Designing a minibinder against a polymerase kappa and REV1 construct

The target is a construct that joins a short segment of human DNA polymerase kappa to part of the DNA repair protein REV1. The binder is an 80-residue miniprotein with three helices.

Target sequence: GPHMHKKSFFDKKRSERGSDAGSAGDGASNLAGAVEFNDVKTLLREWITTISDPMEEDILQVVKYCTDLIEEKDLEKLDLVIKYMKRLMQQSVESVWNMAFDFILDNVQVVLQQ

Starting binder: MSKKKRLLFLRVFRELEKALIKYLRKINPELAEEKEEMFREVREGLDEVAREAEEKGLSDEEVEKKMEEVFKKVRKKMKQ

Backbone model:
């Protein structure tokens, strides 16, 4: 198909949820739309199982979501999202991504123990 | 790793680091200072790998291996 300007996964989900935007996680508007935990899980599972290369925009939105989770103290969700991203990167054979996410996750665990 | 992927990697890592340190400063400033130093060591190590790669023409595989070594060294210092 043509390389038209493709709507990102999160832009698509935001459009699908326009009528209940207030329920799409407390910082959804700060993440350029309605980003919910289940959408992040769905996207990451799709990247692992079917998508060969994720869109850079979607990667950066997942990262922004993670930074919001840190501020919200939702380390359980953050741990899960980071572990999914690690799985994605293991499939790409770029081990330094895995080490970076391990480094971040370990420091996030320290924060939770405070 | 290619230059484009390296730039994306560094951007992702920096954003997560900033958020973590910002939050940690609010709840435990002493630990935040310790962790900020560790993250600085990572950044300085990665910058040195990038400089060496330019000076010596390191392959993508050598760059990735050296970046991995930066994380391994800092992780050993984090071990308590």
């Amino acid at each position: 198909g043509p390389h038209m300007h493709k709507k990102s996964f999160f832009d698509k989900k935001r459009s699908e949820r326009g009528s209940d935007a207030g329920s799409a996680g407390d910082g959804a508007s700060n993440l350029a739309g309605a980003v919910e935990f289940n959408d992040v899980k769905t996207l990451l599972r799709e990247w692992i199982t079917t998508i060969s290369d994720p869109m850079e925009e979607d990667i950066l939105q997942v990262v922004k979501y993670c930074t919001d989770l840190i501020e919200e103290k939702d380390l359980e969700k953050l741990d899960l999202v980071i572990k999914y991203m690690k799985r994605l990167m293991q499939q790409s054979v770029e081990s330094v991504w895995n080490m970076a996410f391990d480094f971040i996750l370990d420091n996030v665990q320290v924060v939770l123990q405070q | 790793m290619s230059k484009k992927k390296r730039l994306l990697f560094l951007r992702v890592f920096r954003e997560l680091e900033k958020a973590l340190i910002k939050y940690l400063r609010k709840i435990n400033p002493e630990l935040a200072e310790e962790k900020e130093e560790m993250f600085r060591e990572v950044r300085e190590g990665l910058d040195e790998v990038a400089r060496e790669a330019e000076e010596k023409g390191l392959s993508d595989e050598e760059v990735e291996k050296k970046m991995e070594e930066v994380f391994k060294k800092v992780r050993k210092k984090m071990k308590q």

The site is a largely helical surface of the target. One stretch runs from E56 to K73 and includes L60, V63, T67 and I70. The other runs from V93 to Q114 and includes V96, W97, M99, A100, F103, I104, N107 and V111. Helix 1 of the binder touches both stretches, while helices 2 and 3 meet the second.

All structures and outcomes here are computed, and none has been confirmed by experiment. Each candidate is made from the baseline, the best design so far, and compared with it. Substitutions always refer to the binder.

1. With F9H and L31F, predicted binding is reduced. In the baseline, F9 in helix 1 rests against the target's V96, W97 and A100, and L31 in helix 2 meets target V110 and Q114. The candidate has no reliable pose, so its new contacts are unknown. A polar histidine may suit the greasy patch less well than phenylalanine, though added bulk at position 31 could also matter. The starting design remains the baseline.

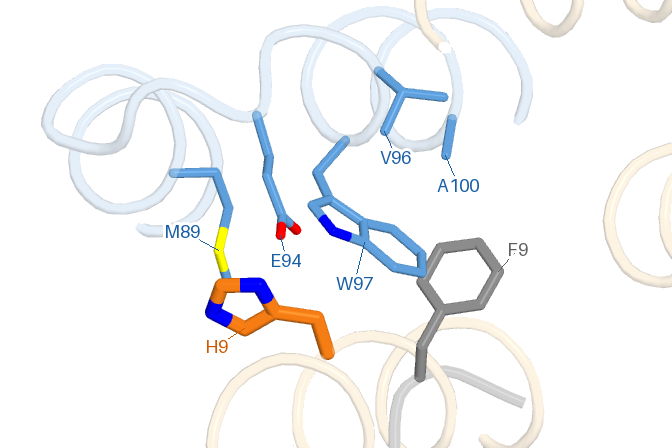
F9H beside target M89, E94, V96, W97 and A100, with the old side chain gray, the new one orange and target residues blue. In every panel, a dashed line is a polar contact in that particular model; the discussion ignores those that don't recur across predictions.

2. L8H, L16K and A19I, all in helix 1, are predicted to diminish binding sharply. Originally L8 grazes target I59 and W97, L16 lies against target C66, and A19 against target T67. No trustworthy pose emerges after the change. Burying a charged lysine in place of leucine is a plausible cost, and isoleucine may crowd a space that fits alanine. The set is dropped.

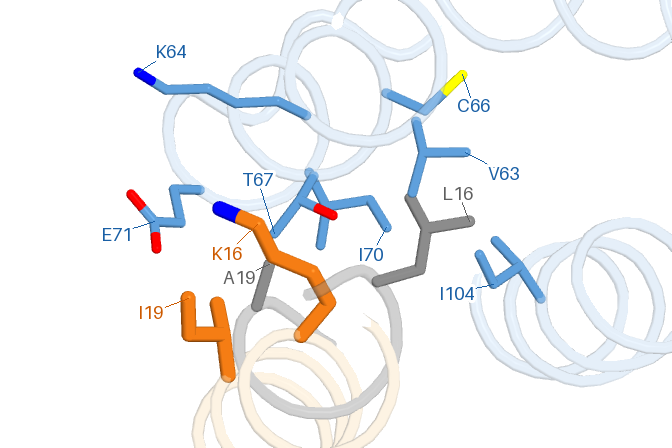
L16K and A19I with target V63, K64, C66, T67, I70, E71 and I104.

3. The candidate with Y23L, L31A and E64N comes out far ahead in the prediction. At position 23 in helix 1, leucine keeps the tyrosine's contacts with target I70, K73 and V111, and nearby binder A19 now reaches target I70. A31 gives up the contacts with target V110 and Q114. In helix 3, E64 lay against target E94 and V96 and hydrogen-bonded to the backbone of target S95, whereas N64 only brushes E94 and V96. A smaller residue at 23 may let the helix settle, and a neutral one at 64 may relieve repulsion from target E94, but neither effect is isolated. All three substitutions enter the baseline.

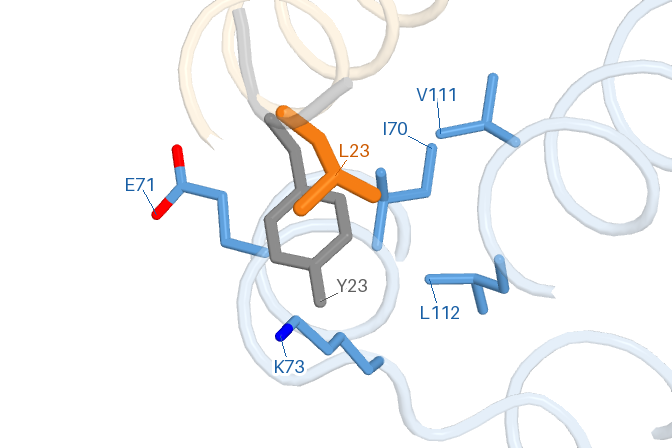
Y23L among target I70, E71, K73, V111 and L112.

4. K5T, M67G and R75M greatly reduce predicted binding. In helix 3, R75 forms a salt bridge with target D106, hydrogen-bonds to the backbone of target D102 and lies against target F103. Methionine keeps none of this. Position 67 still only skims target V96, but glycine may weaken the helix. In helix 1, position 5 moves from the fringe of target S92, E94 and W97 to target W47, and binder F9 leaves target V96 and A100. With several possible causes of harm, none is singled out, and the baseline stands.

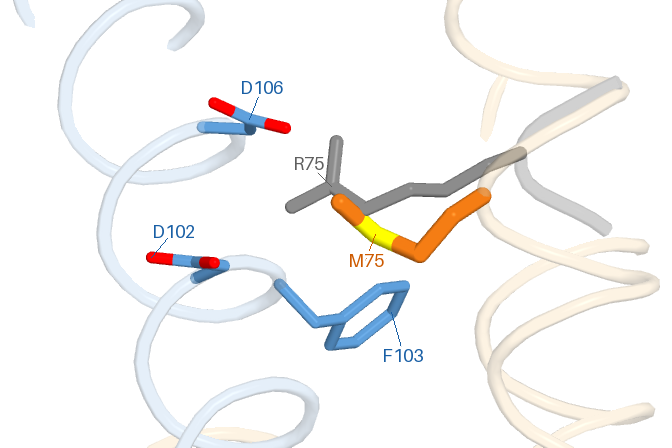
R75M next to target D102, F103 and D106.

5. After E15I and K35M, predicted binding is essentially unchanged. E15 in helix 1 only grazes target V63 and T67, while isoleucine sits firmly on V63. K35 in helix 2 hydrogen-bonds to target N107, and methionine trades that bond for packing against target N107, V110 and V111. Binder K22 also loses its salt bridge to target E71. The nonpolar gains may simply offset the polar losses. Neither substitution is kept.

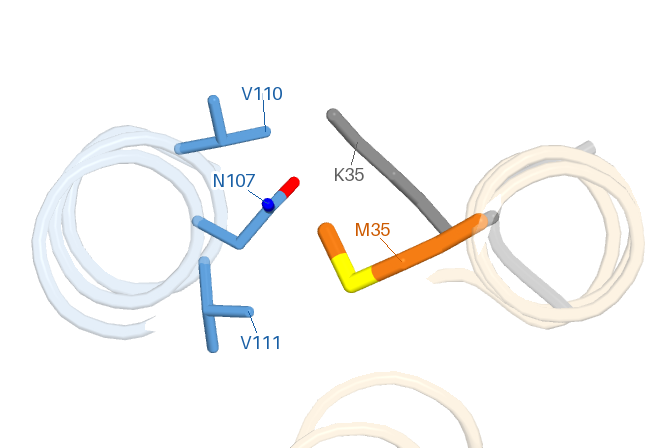
K35M alongside target N107, V110 and V111.

6. Pairing L8F with K35M is predicted to impair binding severely. In this baseline, L8 nestles among target E56, I59, L60 and W97. Phenylalanine keeps I59 but otherwise turns to target W47 and P54, while binder F9 loses target V96 and A100 and binder V12 loses target V63. M35 again replaces its hydrogen bond with packing. Since K35M was tolerated in candidate 5, the likelier cause is a ring too large for the leucine's place, displacing helix 1. The pair is discarded.

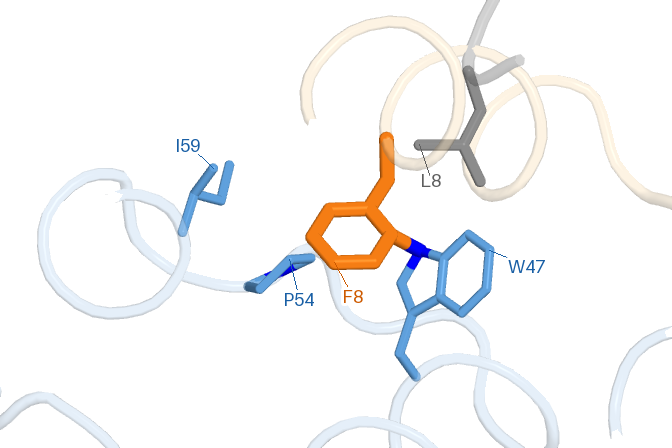
L8F with target W47, P54 and I59, the old binder laid onto the new pose.

7. K5L and E17D, both in helix 1, put the candidate far behind in the prediction. Leucine leaves the lysine's light contacts near target W97 and settles on target W47. The shorter acid at 17 stays marginal, brushing target F103 and N107 as well as I104. Binder K22 loses its salt bridge to target E71. Aspartate favors helices less than glutamate does, but the contacts do not clearly explain so large a drop. The baseline is retained.

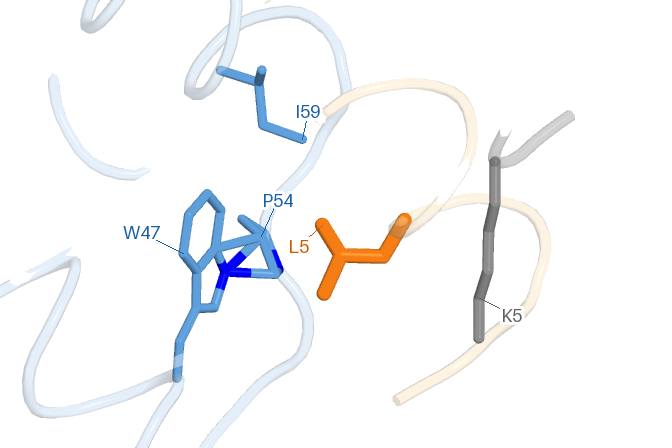
K5L with target W47, P54 and I59, the old binder superimposed on the new pose.

8. Predicted binding falls steeply with L7K, K35M and D60Q. Neither position 7 in helix 1 nor position 60 in helix 3 has a stable target contact before or after, and M35 again swaps its hydrogen bond for packing on target N107 and V110. Elsewhere, binder K4 and K5 gain polar contacts with target D53, I48 and T50, while binder L8 loses target L60 and F9 loses target V96 and A100. The new bonds apparently cannot replace that nonpolar packing, though why helix 1 shifts is unclear. Nothing is carried forward.

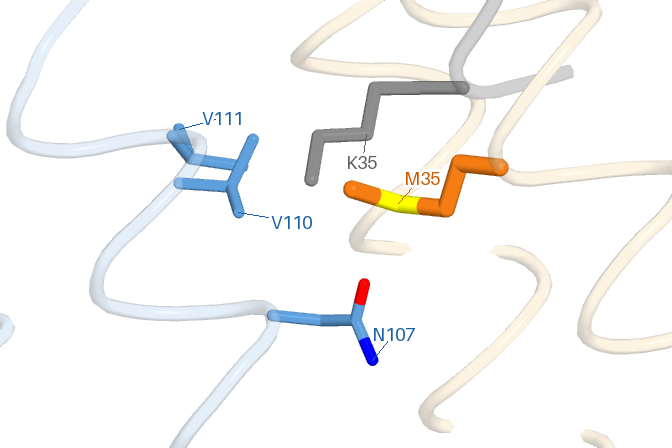
K35M near target N107, V110 and V111.

9. M1N, L8F and F71T are predicted to diminish binding greatly. In the baseline, M1 in the opening loop touches target E94, L8 sits by target I59 and L60, and F71 in helix 3 spans target V96, M99, A100 and F103. The candidate cannot be placed with confidence. Small, polar threonine is unlikely to cover what the ring at 71 covered, but L8F is also suspect after candidate 6. The set is rejected.

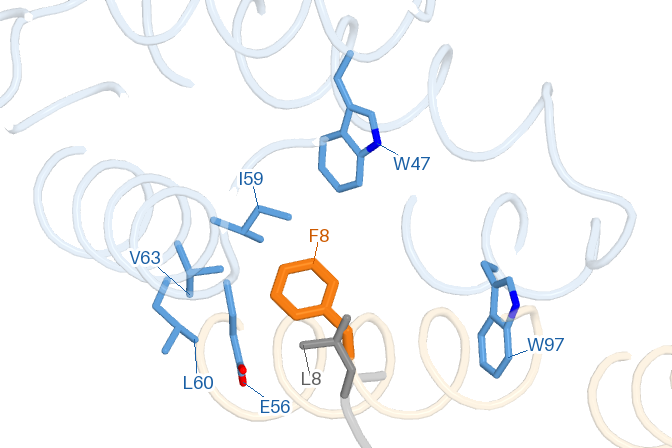
L8F amid target W47, E56, I59, L60, V63 and W97.

10. With K35M and M67A, the design comes out far behind in the prediction. M35 lies against target N107 and V110 without the lysine's hydrogen bond. A67 touches target V96 more closely than methionine did, yet binder F9 loses target V96 and A100, and binder L8 loses target L60. The same losses accompanied M67G, so methionine may help support helix 1, although they also arose in candidate 8 with M67 intact. The baseline stays.

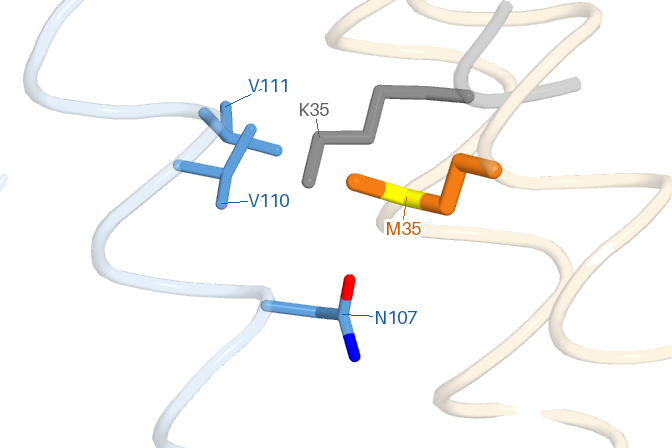
K35M facing target N107, V110 and V111.

11. F9H, L20A and M78S cut predicted binding heavily. Each removes a large nonpolar side chain from the interface: F9 from target V96, W97 and A100, L20 in helix 1 from target N107, V108 and V111, and M78 in helix 3 from target F103. No dependable pose remains. Lost hydrophobic burial is a reasonable explanation, but it cannot be apportioned among the three, and all are dropped.

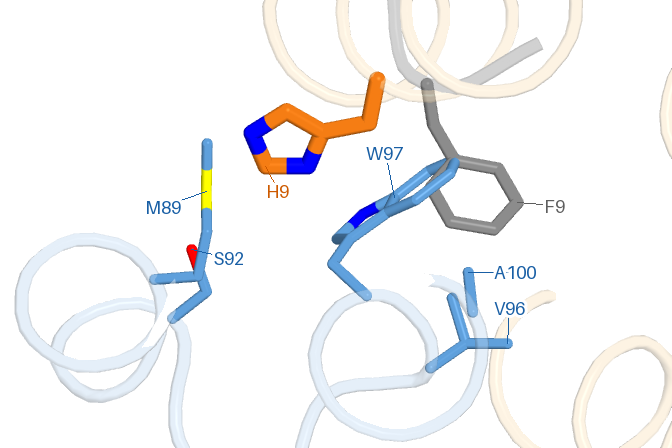
F9H with target M89, S92, V96, W97 and A100.

12. E37K and A50W are predicted to boost binding. Both lie in helix 2, and neither has a stable target contact before or after. Elsewhere, binder K35 gains target V111, binder L46 gains target V96, and N64 takes over from binder E68 in hydrogen-bonding to target S95. Binder L23 loses target I70, and M38 loses target F103. The effect seems indirect, perhaps through the way the binder's helices sit together, and the contacts do not settle its cause. Both substitutions join the baseline.

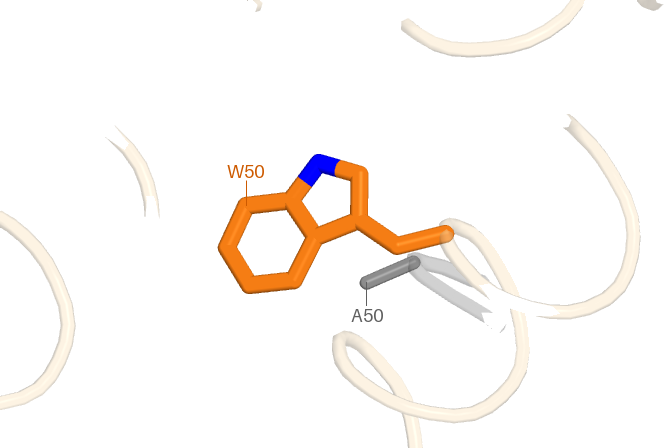
A50W with the old binder laid onto the new pose and no target residue close enough to draw.

13. K22R and L46I leave predicted binding about where it was. Arginine in helix 1 preserves the lysine's salt bridge to target E71, and isoleucine in helix 2 preserves the leucine's contact with target V96. These positions appear to accept close chemical relatives. With no clear gain, the baseline keeps K22 and L46.

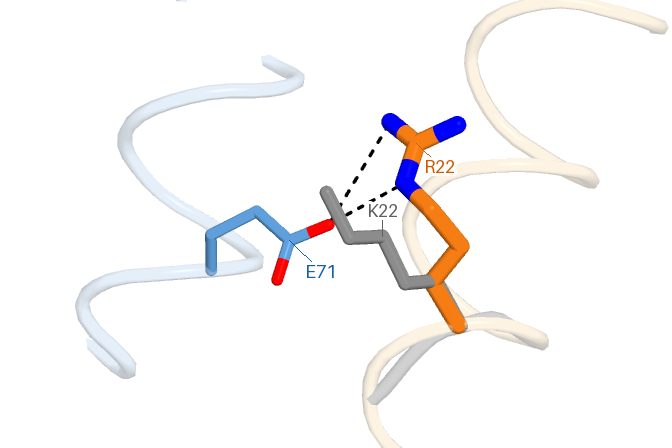
K22R opposite target E71.

14. Predicted binding is reduced by K5L with V74P. K5 has no stable target contact in this baseline, and leucine only skims target W97. V74 in helix 3 rests on target F103, a contact that proline loses, as does neighboring binder R75. Proline lacks the backbone NH needed for helical hydrogen bonding, so local distortion is plausible, though K5L may contribute. Neither is adopted.

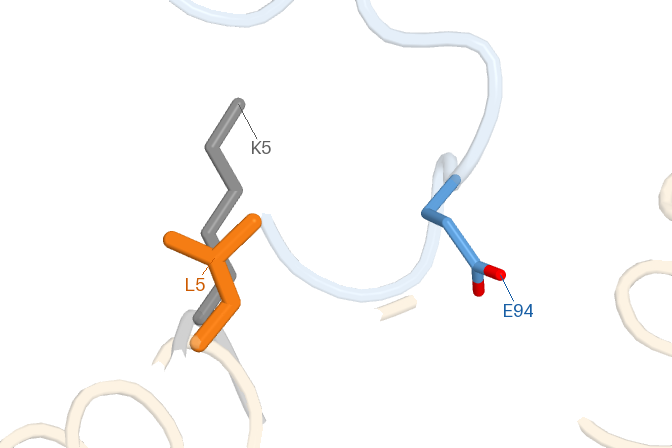
K5L near target E94.

15. L8F, E34K and K35M are predicted to impair binding greatly. Position 8 moves from target E56 and L60 to target L44, W47, P54 and I59, echoing candidate 6. Position 34 in helix 2 stays clear of the target, M35 gives up the hydrogen bond to target N107, and binder L16 loses target F101. The repeated relocation suggests that phenylalanine fits poorly at 8, although it is never tested alone. The baseline holds.

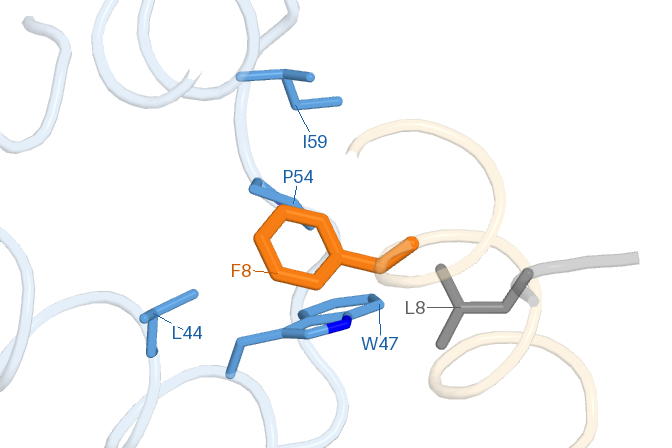
L8F with target L44, W47, P54 and I59, the old binder overlaid on the new pose.

16. The candidate carrying V12Y and L23D falls far behind in the prediction. In helix 1, tyrosine keeps the valine's contacts with target V63 and W97 and adds target I59 and L60, but binder L8 and R11 both lose L60. Aspartate replaces the leucine's packing on target K73 and V111 with a salt bridge to K73. The ring may crowd out its neighbors, and the charge pair may not repay the lost nonpolar cover. Both are set aside.

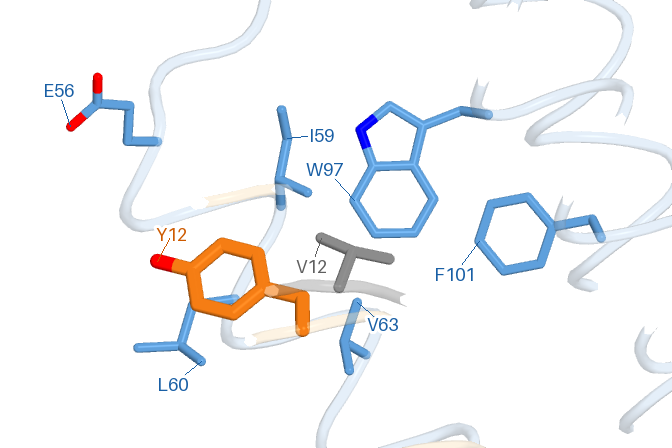
V12Y among target E56, I59, L60, V63, W97 and F101.

17. L46G, D60F and F71L bring a large reduction in predicted binding. In the baseline, L46 touches target V96, D60 grazes target V93, and F71 covers target M99, A100 and F103. The new pose is too uncertain to read. Glycine removes a side chain and may loosen helix 2, while leucine at 71 is nonpolar but offers less surface than the ring. None is retained.

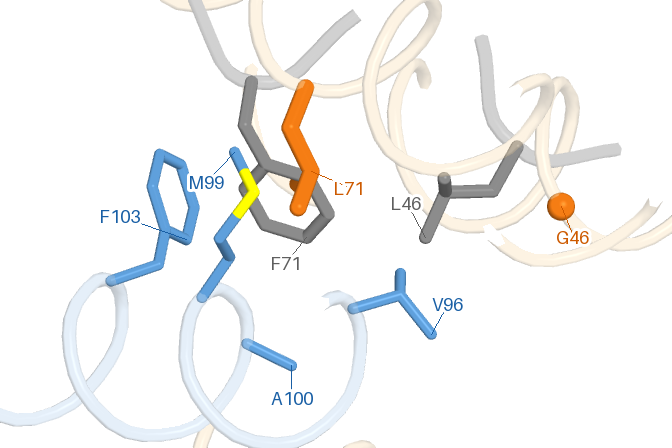
F71L and L46G with target V96, M99, A100 and F103.

18. F13Y with K35D is predicted to diminish binding sharply. F13 in helix 1 lies against target A100, F103 and I104, and tyrosine loses A100, perhaps because its hydroxyl is hard to bury there. Aspartate at 35 loses both the hydrogen bond to target N107 and the contact with target V111. It is shorter than lysine or methionine, both of which reach this surface. Either change could be costly, and the baseline is unaltered.

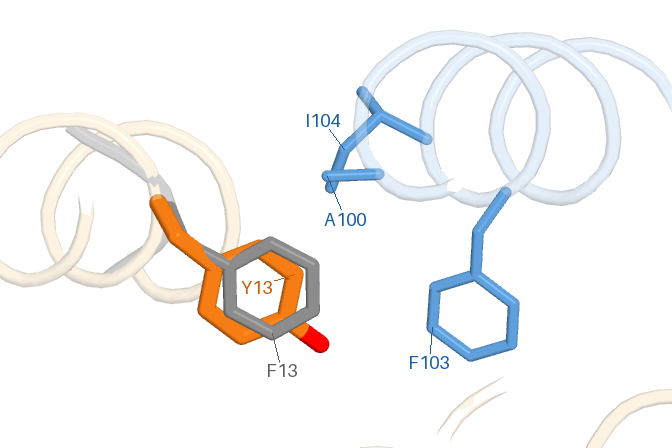
F13Y against target A100, F103 and I104.

19. With D60E, F71K and V74I, all in helix 3, predicted binding is greatly reduced. Before the change, D60 is at the edge of target V93, F71 covers target M99, A100 and F103, and V74 touches F103. No convincing pose is found afterward. The substitutions at 60 and 74 are conservative, so a charge on the nonpolar patch under 71 is the likeliest cause. The set is not kept.

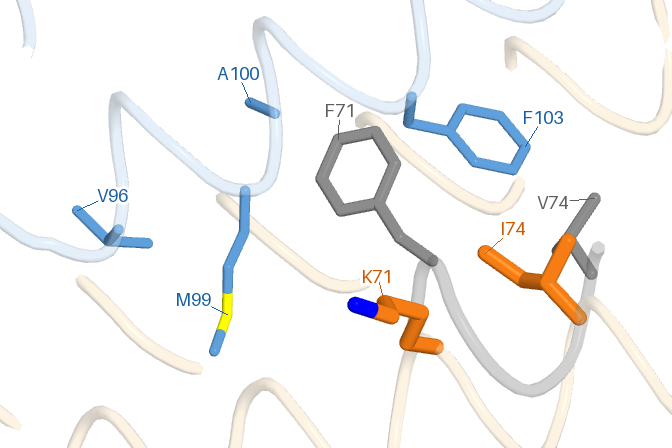
F71K and V74I with target V96, M99, A100 and F103.

The best design overall is candidate 12, which carries Y23L, L31A, E37K, A50W and E64N. It comes out far ahead of the start in the prediction, with a confidently modelled interface.

Final binder: MSKKKRLLFLRVFRELEKALIKLLRKINPEAAEEKEKMFREVREGLDEVWREAEEKGLSDEEVNKKMEEVFKKVRKKMKQ

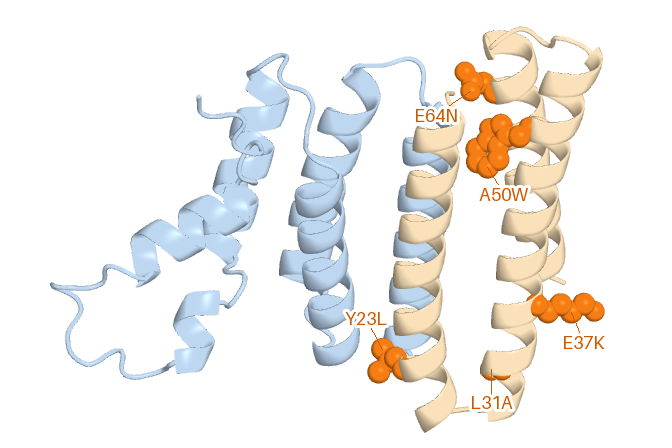
The whole final complex, with the target pale blue, the binder pale orange and side chains that differ from the start shown as orange spheres.

Because substitutions always come in groups, the advice for any one position is an inference. The predictions favor a continuous nonpolar face over the target's V96, W97, M99, A100, F103 and I104. Binder phenylalanines at 9, 13, 39 and 71 carry it, supported by V42, L46, M67, V74 and M78. Along the rest of helix 1, they favor modest nonpolar side chains: L8 at target L60, V12 and L16 at target V63, A19 at target T67 and I70, and L20 and L23 at target V111.

Around the rim, the favored design places lysine or arginine at 22 opposite target E71, R75 opposite target D106, a long side chain such as K35 at target N107, and neutral N64 at target S95. The predictions argue against larger rings at binder positions 8 and 12, polar or charged replacements on the nonpolar face, shrinking F71, and glycine or proline within the helices. They also disfavor designs in which the start of helix 1 drifts toward target W47, even when the move creates new contacts.